# A nanobody against a Chloroflexota DUF971 protein

The starting design was a nanobody that leaned on its target, a DUF971 domain-containing protein from Chloroflexota, with all three CDRs and part of its framework. Every structure and binding effect described here, however plausible, was computed rather than measured.

Target sequence: MRVPLSLRGVLLRTYRPVEITADRTVSQLVIRWDDGHVSRYPFSLLRDACPCAECRGGHEKMSSEPDELVFSLPIVDSPAKRMRKLEAVGSYAITIEWEDGHHFGIYNWSYLRALCPCMECRFGQQAA

Starting nanobody: QVQLVESGGGLVQPGGSLRLSCVDSRSLSSNYLLNWYRQAPGKERELVAALDIDGNTGYADSVKGRFTISRDNAKNTVYLQMRDLKPEDTAVYYCNLLDLATGRSTPWGQGTQVTVSS

A model of the two together, with the target as the first chain:
């Protein structure tokens, strides 16, 4: 039996948040990760990248990875992009309720790390 | 409202080089990424290179070591220097700017066609 490539090659990292803050003064979610990385997510980016089946365009289009094209979507000012509340989902994710009542996205930690808009995360990095 | 304008594409043989240009008519003062994407026929648009306000660069694995992104602030121009071009680099190339404070990007331009063919 062959070992899956993920076990033979690069070790997959699991990142966990040590602190999550919704900063309403700049409309950003801030996550400090257990590797020391700090991610800053504009609320509009989180809304556009909502991982739920409805926002992805159907159940069969759901993915554990953000769609890279969310970074180029036009932004419309609306209640849909204002965060009403943020809640934990077990120990593995958060959910966000928006001011338009939308609340179906479950943002797990690997999804959030992949969605980080910084240079390092958009192209990915591996320990050498 | 800023729309970045791409140019510099063309037909080149495998192993050849091209330099793409992307003109931004405004001075940039916010935290941003300047991005090059490409879209081959029948494929999704993909990010290939990015440059931030501090001069840090990122590249897709498929182009690392062959492509270089840079900016000439005096000319408000971002360049993508492409070397050792391969047939799989054939695509329309687009640039845009992502404002990291708002998550907003500039709209897509017309792009510039790069064709790598013997």
């Amino acid at each position: 039996m062959r070992v899956p490539l993920s076990l033979r090659g690069v070790l997959l990292r699991t990142y966990r948040p040590v602190e999550i803050t919704a900063d309403r003064t700049v409309s950003q979610l801030v996550i400090r990760w257990d590797d020391g990385h700090v991610s800053r997510y504009p609320f509009s980016l989180l809304r556009d990248a909502c991982p739920c089946a409805e926002c992805r365009g159907g159940h069969e289009k759901m993915s554990s990875e953000p769609d890279e094209l969310v970074f180029s979507l036009p932004i419309v000012d609306s209640p849909a992009k204002r965060m009403r509340k943020l809640e934990a989902v077990g120990s593995y994710a958060i959910t966000i309720e928006w001011e338009d009542g939308h609340h179906f996205g479950i943002y797990n930690w690997s999804y959030l790390r992949a969605l980080c808009p910084c240079m390092e995360c958009r192209f990915g990095q591996q320990a050498a | 409202q800023v729309q970045l304008v791409e140019s510099g594409g063309g037909l080149v043989q495998p192993g050849g080089s091209l330099r793409l240009s992307c003109v931004d008519s405004r001075s940039l003062s916010s935290n941003y990424l300047l991005n090059w994407y490409r879209q081959a026929p029948g494929k999704e648009r993909e990010l290939v290179a990015a440059l931030d306000i501090d001069g840090n660069t990122g590249y897709a694995d498929s182009v690392k070591g062959r492509f270089t992104i840079s900016r000439d602030n005096a000319k408000n121009t971002v360049y993508l220097q492409m070397r050792d071009l391969k047939p799989e680099d054939t695509a329309v190339y687009y640039c845009n700017l992502l404002d990291l404070a708002t998550g907003r990007s500039t709209p897509w331009g017309q792009g510039t066609q790069v064709t790598v063919s013997s």

Residues are numbered sequentially along each chain, not by an antibody scheme. Binder L33 (CDR1), A50 and D52 (CDR2) gathered around helical target residue M119, with A50 also reaching target F123. In the framework, L47 lay against target R122 and F123, and Y37 hydrogen-bonded to R122. In CDR3, L98 met target F71, L100 met P117, R104 met I75, and S105 hydrogen-bonded to the F71 backbone.

Each variant carried swaps in the nanobody and was compared with the parent sequence, meaning the best design up to that point.

## The CDR2 and CDR3 contacts

The L51G/L100I variant was predicted to bind far more weakly than the parent sequence. Binder L51 had only grazed target M119, while L100 had rested on target P117. The variant found no reliable placement, so its new contacts were unknown. Glycine may have loosened CDR2, or isoleucine's branch near the backbone may have fitted poorly against the proline.

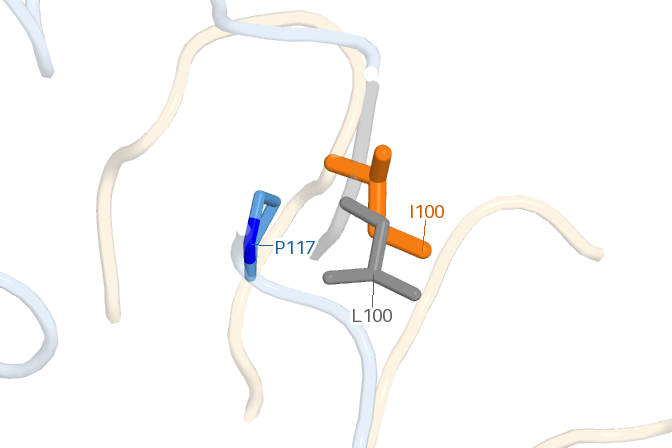
L100I beside target P117, with the old side chain in gray, the new one in orange and the target in blue. Here and below, any dashes link polar atoms that lie close in one sampled model; the text follows the consensus of the predictions, so the two can differ.

Against the target, D52L/S105H performed far worse in the model, which could not place it with confidence. Leucine removed a charge beside target M119, and histidine put a ring where a small hydroxyl had reached the target F71 backbone. Crowding at that backbone was one possible cause.

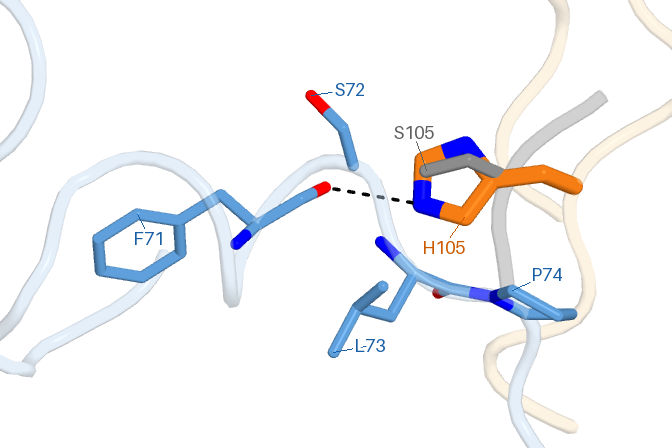
S105H with target F71, S72, L73 and P74.

Y59R/L98I was expected to weaken the complex greatly. Binder Y59 in CDR2 had brushed target F123, and L98 had leaned on target F71. No dependable arrangement emerged, but arginine brought charge to a nonpolar contact, and isoleucine drew bulk toward the backbone, perhaps away from the F71 ring.

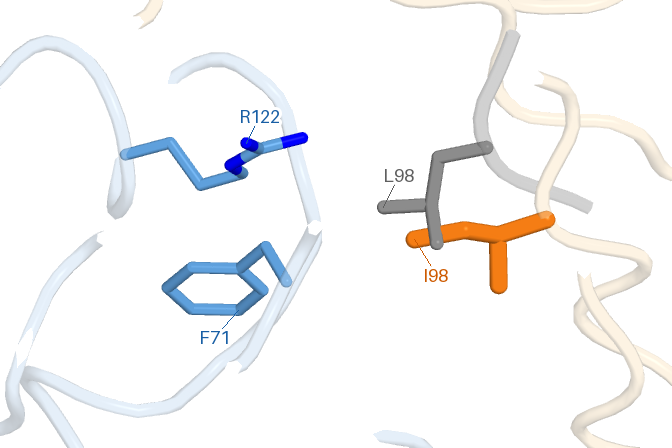
L98I with target F71 and R122.

With G103Y/S105L, predicted binding fell steeply and the docking became uncertain. Binder G103 in CDR3 had passed close to target P42 and F71, possibly leaving no room for tyrosine. Leucine, meanwhile, lacked the hydroxyl that S105 had offered the target backbone.

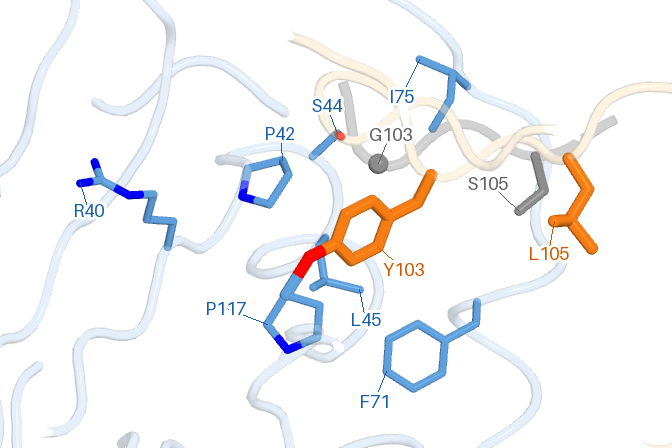
G103Y/S105L among target R40, P42, S44, L45, F71, I75 and P117.

D52E/R104Y was a far weaker computed hit than the parent sequence, with no trustworthy binding geometry. Glutamate kept the charge beside target M119 but extended it, and tyrosine replaced the flexible arginine on target I75 with a rigid ring. Either added length or added width could have interfered.

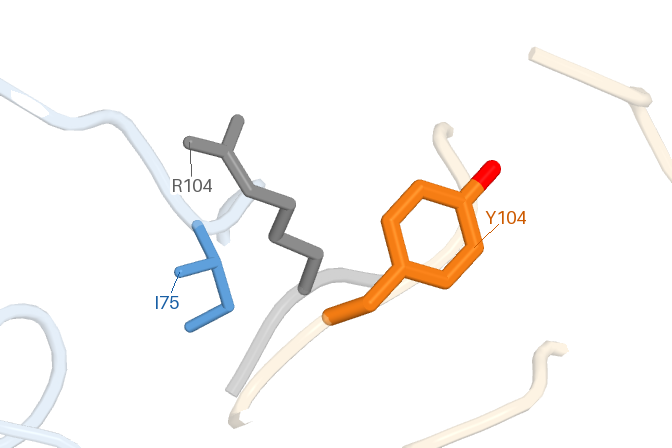
R104Y beside target I75.

## Along CDR3, from position 98 to 105

L98V/A101T likely made the nanobody a far looser binder, and its position on the target was unresolved. Valine shortened the side chain that had reached target F71. Threonine enlarged binder A101, which had skimmed target Q28 and P42. Both residues branch next to the backbone and might have altered the loop's shape.

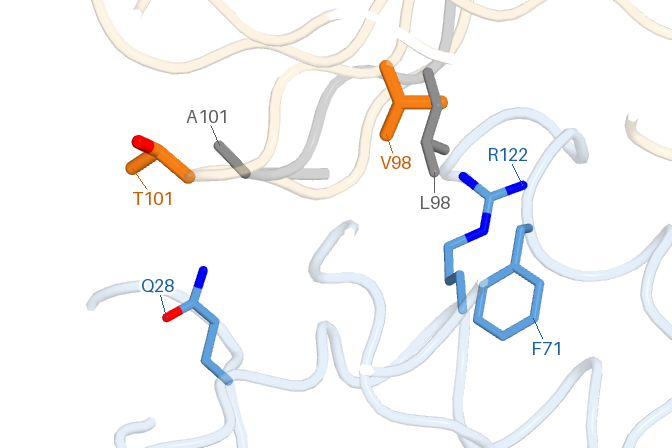
L98V/A101T with target Q28, F71 and R122.

L100H/R104K was predicted to bind far less tightly than the parent sequence. Histidine offered target P117 a polar ring in place of leucine, while lysine preserved a long, positive side chain at target I75. Lost hydrophobic contact was a plausible explanation, though no credible complex was available to check it.

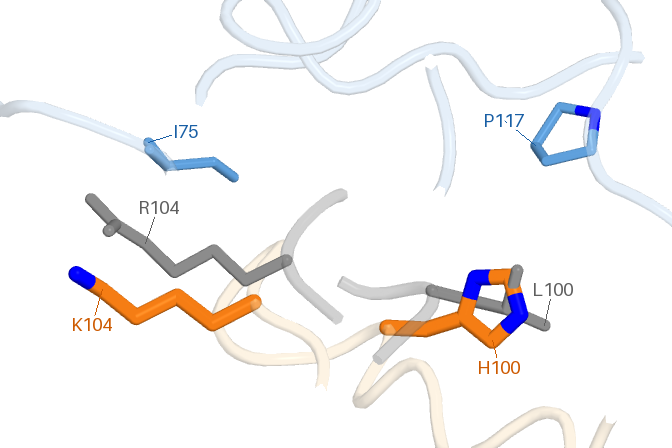
L100H/R104K laid onto the parent's pose, with target I75 and P117.

L100I/A101V performed far worse against the target in the calculation, again without settling into place. Both swaps kept the loop nonpolar where it had faced target P117, Q28 and P42. Hydrophobicity alone therefore seemed insufficient, and side-chain shape probably mattered.

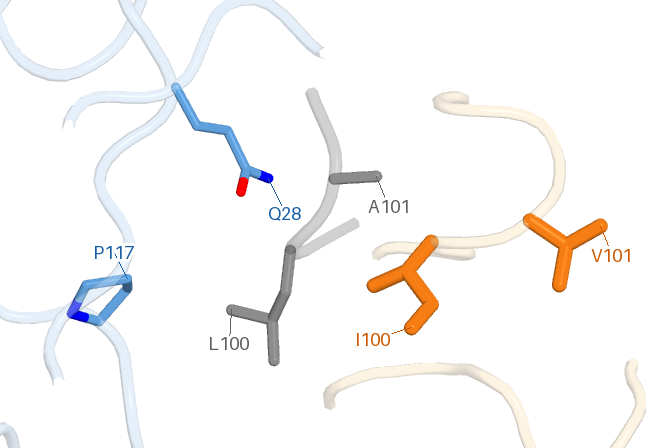
L100I/A101V laid onto the parent's pose, with target Q28 and P117.

L33Q/L100V was expected to destabilize the complex severely, and its orientation was left in doubt. Glutamine brought a polar amide to the leucine contact with target M119, and valine had less reach toward target P117. Two hydrophobic contacts may have suffered together.

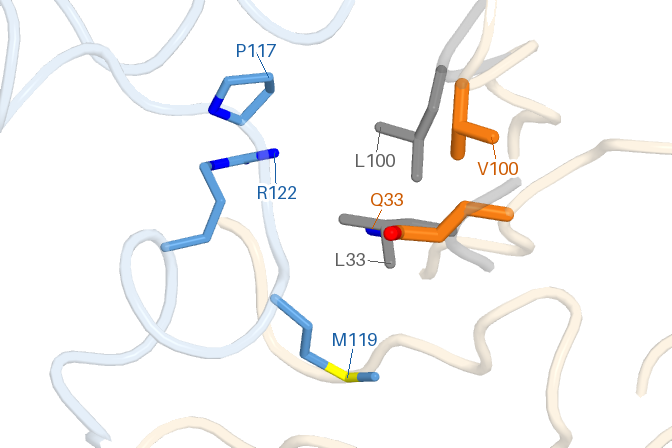
L33Q/L100V with target P117, M119 and R122.

For R104K/S105I, modelled binding dropped sharply, and no convincing fit was found. Lysine retained the charge next to target I75, but isoleucine could not reproduce serine's side-chain hydrogen bond to the target F71 backbone. Like histidine and leucine before it, it may also have been too large for position 105.

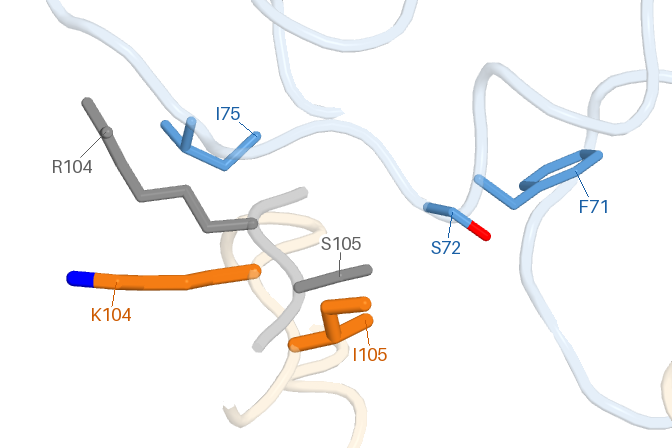
R104K/S105I with target F71, S72 and I75.

## Around target F71 and its neighbors

Y59I/L98F was a stronger predicted hit and became the parent sequence. Binder I59 touched target F123 as lightly as tyrosine had. F98 kept the contact with target F71, now ring against ring, and binder S105 gained a hydrogen bond to the target L73 backbone. The larger aromatic surface plausibly seated CDR3 better, although the two swaps were not tested separately.

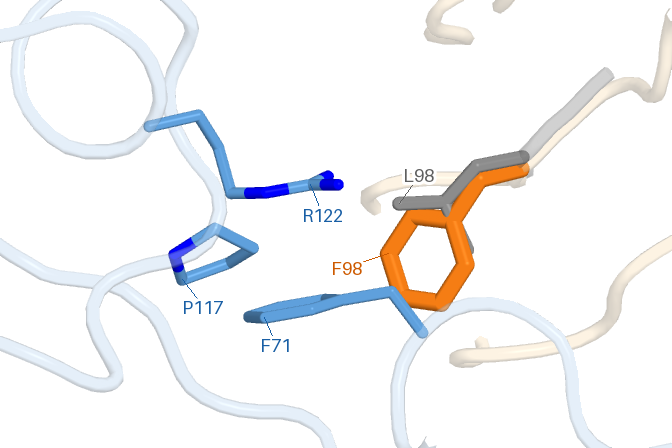
L98F with target F71, P117 and R122.

L100P/G103L likely made the binder far looser than this new parent, and it could not be positioned reliably. Proline removed the leucine on target P117 and constrained the backbone. Leucine added bulk where binder G103 had skirted target P42, S44 and I75. Either change could have distorted the loop.

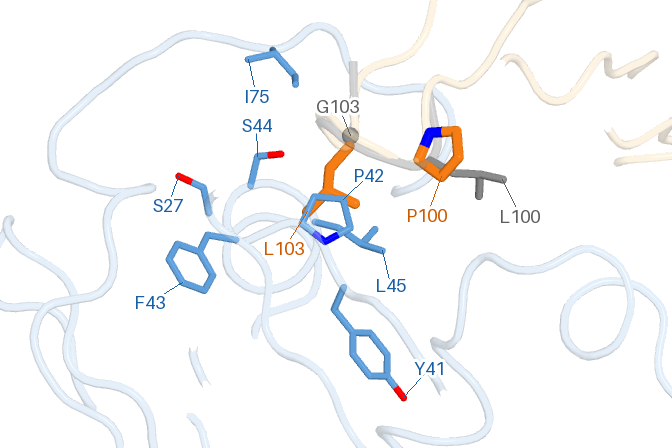
L100P/G103L laid onto the parent's pose, with target S27, Y41, P42, F43, S44, L45 and I75.

I59Y/S105T and the parent sequence were predicted to bind about equally, so the parent was kept. The restored tyrosine remained marginal at target F123. Threonine, like serine, lay against target S72 and hydrogen-bonded to the L73 backbone, while binder F98 gained contact with target P117. This pointed toward F98 as the source of the earlier gain, unless threonine had masked a cost of restoring tyrosine.

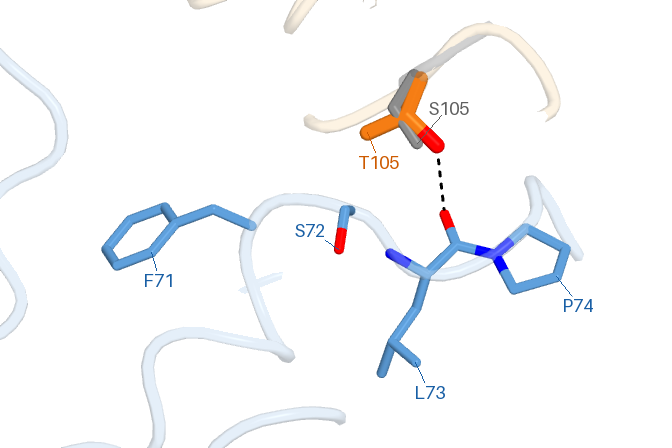
S105T with target F71, S72, L73 and P74.

## The target's M119 patch and L73 backbone

L33I/T102V performed worse than the parent sequence in the model. Binder I33 kept target M119 and added P117, and V102 in CDR3 preserved threonine's backbone hydrogen bond to target S44. Elsewhere, binder Y37 gained contact with target L69, and the G103 backbone bonded to S44. However, binder D52 left M119, and the A101 backbone lost a hydrogen bond that it had made to target Q28 in the parent. Those losses may have outweighed the gains.

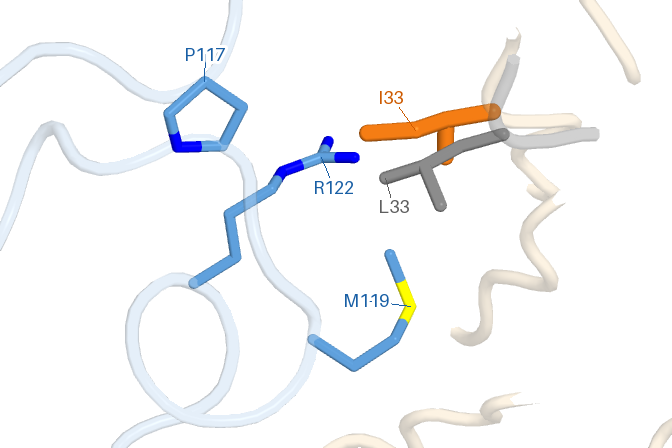
L33I with target P117, M119 and R122.

L33M/F98L was expected to weaken the complex. Binder M33 touched target C118 as well as M119, and L98 still met target F71, so the contacts alone did not explain the decline. It was consistent with a preference for the aromatic ring at position 98, though methionine could also have contributed.

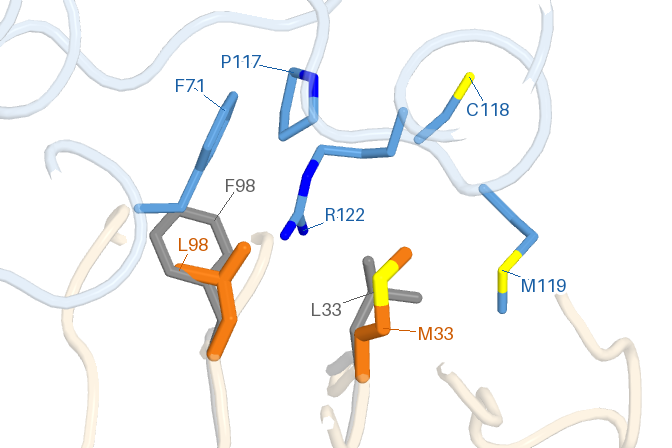
L33M/F98L with target F71, P117, C118, M119 and R122.

With R104S/S105G, predicted binding rose, and both swaps were carried forward. Binder S104 still touched target I75, so that contact did not require arginine. G105 gave up serine's contact with target S72 but hydrogen-bonded to L73, backbone to backbone. Binder N96 in CDR3 gained a hydrogen bond to the target F71 backbone, while T102 lost its bond to target S44. The smaller residues may together have let the two main chains approach more closely.

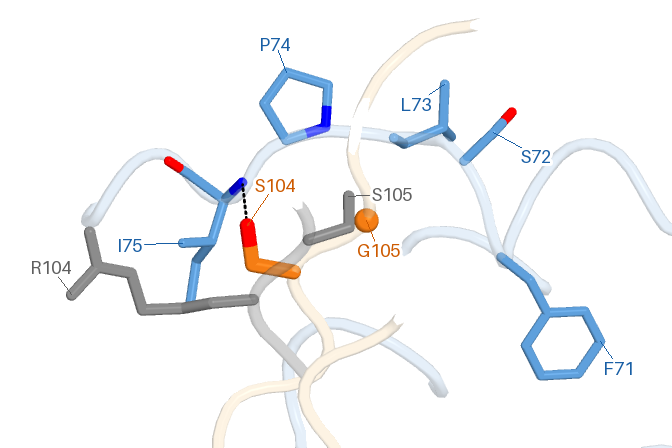
R104S/S105G with target F71, S72, L73, P74 and I75.

## What the target wanted

The best design overall carried Y59I/L98F/R104S/S105G. It was predicted to bind far better than the starting design, with moderate confidence in the modelled interface.

Final nanobody: QVQLVESGGGLVQPGGSLRLSCVDSRSLSSNYLLNWYRQAPGKERELVAALDIDGNTGIADSVKGRFTISRDNAKNTVYLQMRDLKPEDTAVYYCNLFDLATGSGTPWGQGTQVTVSS

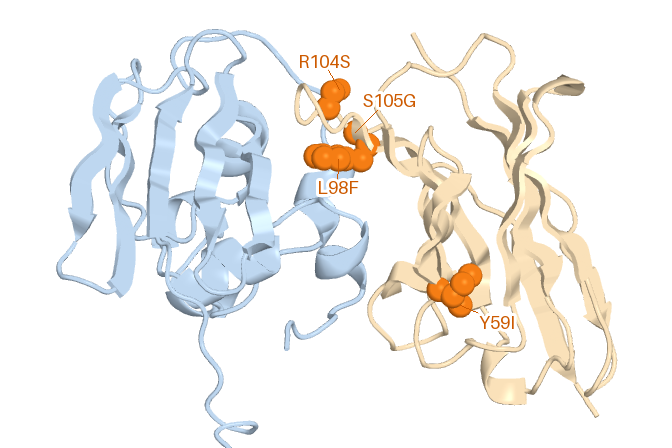
The whole final complex, with the target in pale blue, the binder in pale orange and side chains that differ from the start as orange spheres.

The predictions favored a hydrophobic center, with binder F98 against target L45, F71 and P117, L100 on P117, and L33 and D52 at M119. Beside it, binder L47, A50 and A60 covered target F123. Hydrogen bonds ran from binder Y37 to target E68 and R122, W108 to S72, and the A101 backbone to Q28. Small residues at binder 104 and 105 suited the target stretch from F71 to I75, whose backbone engaged N96 and G105. Position 59 appeared to accept either isoleucine or tyrosine.

The models argued against isoleucine or valine at binder 98, side chains larger than threonine at 105, added bulk at 101 or 103, lysine or tyrosine at 104, and replacing L33, D52 or L100. Because swaps always came in pairs, these cautions were inferences. Overall, the predictions favored an aromatic anchor at target F71, leucines on P117 and M119, and a slim CDR3 segment able to meet the target's backbone.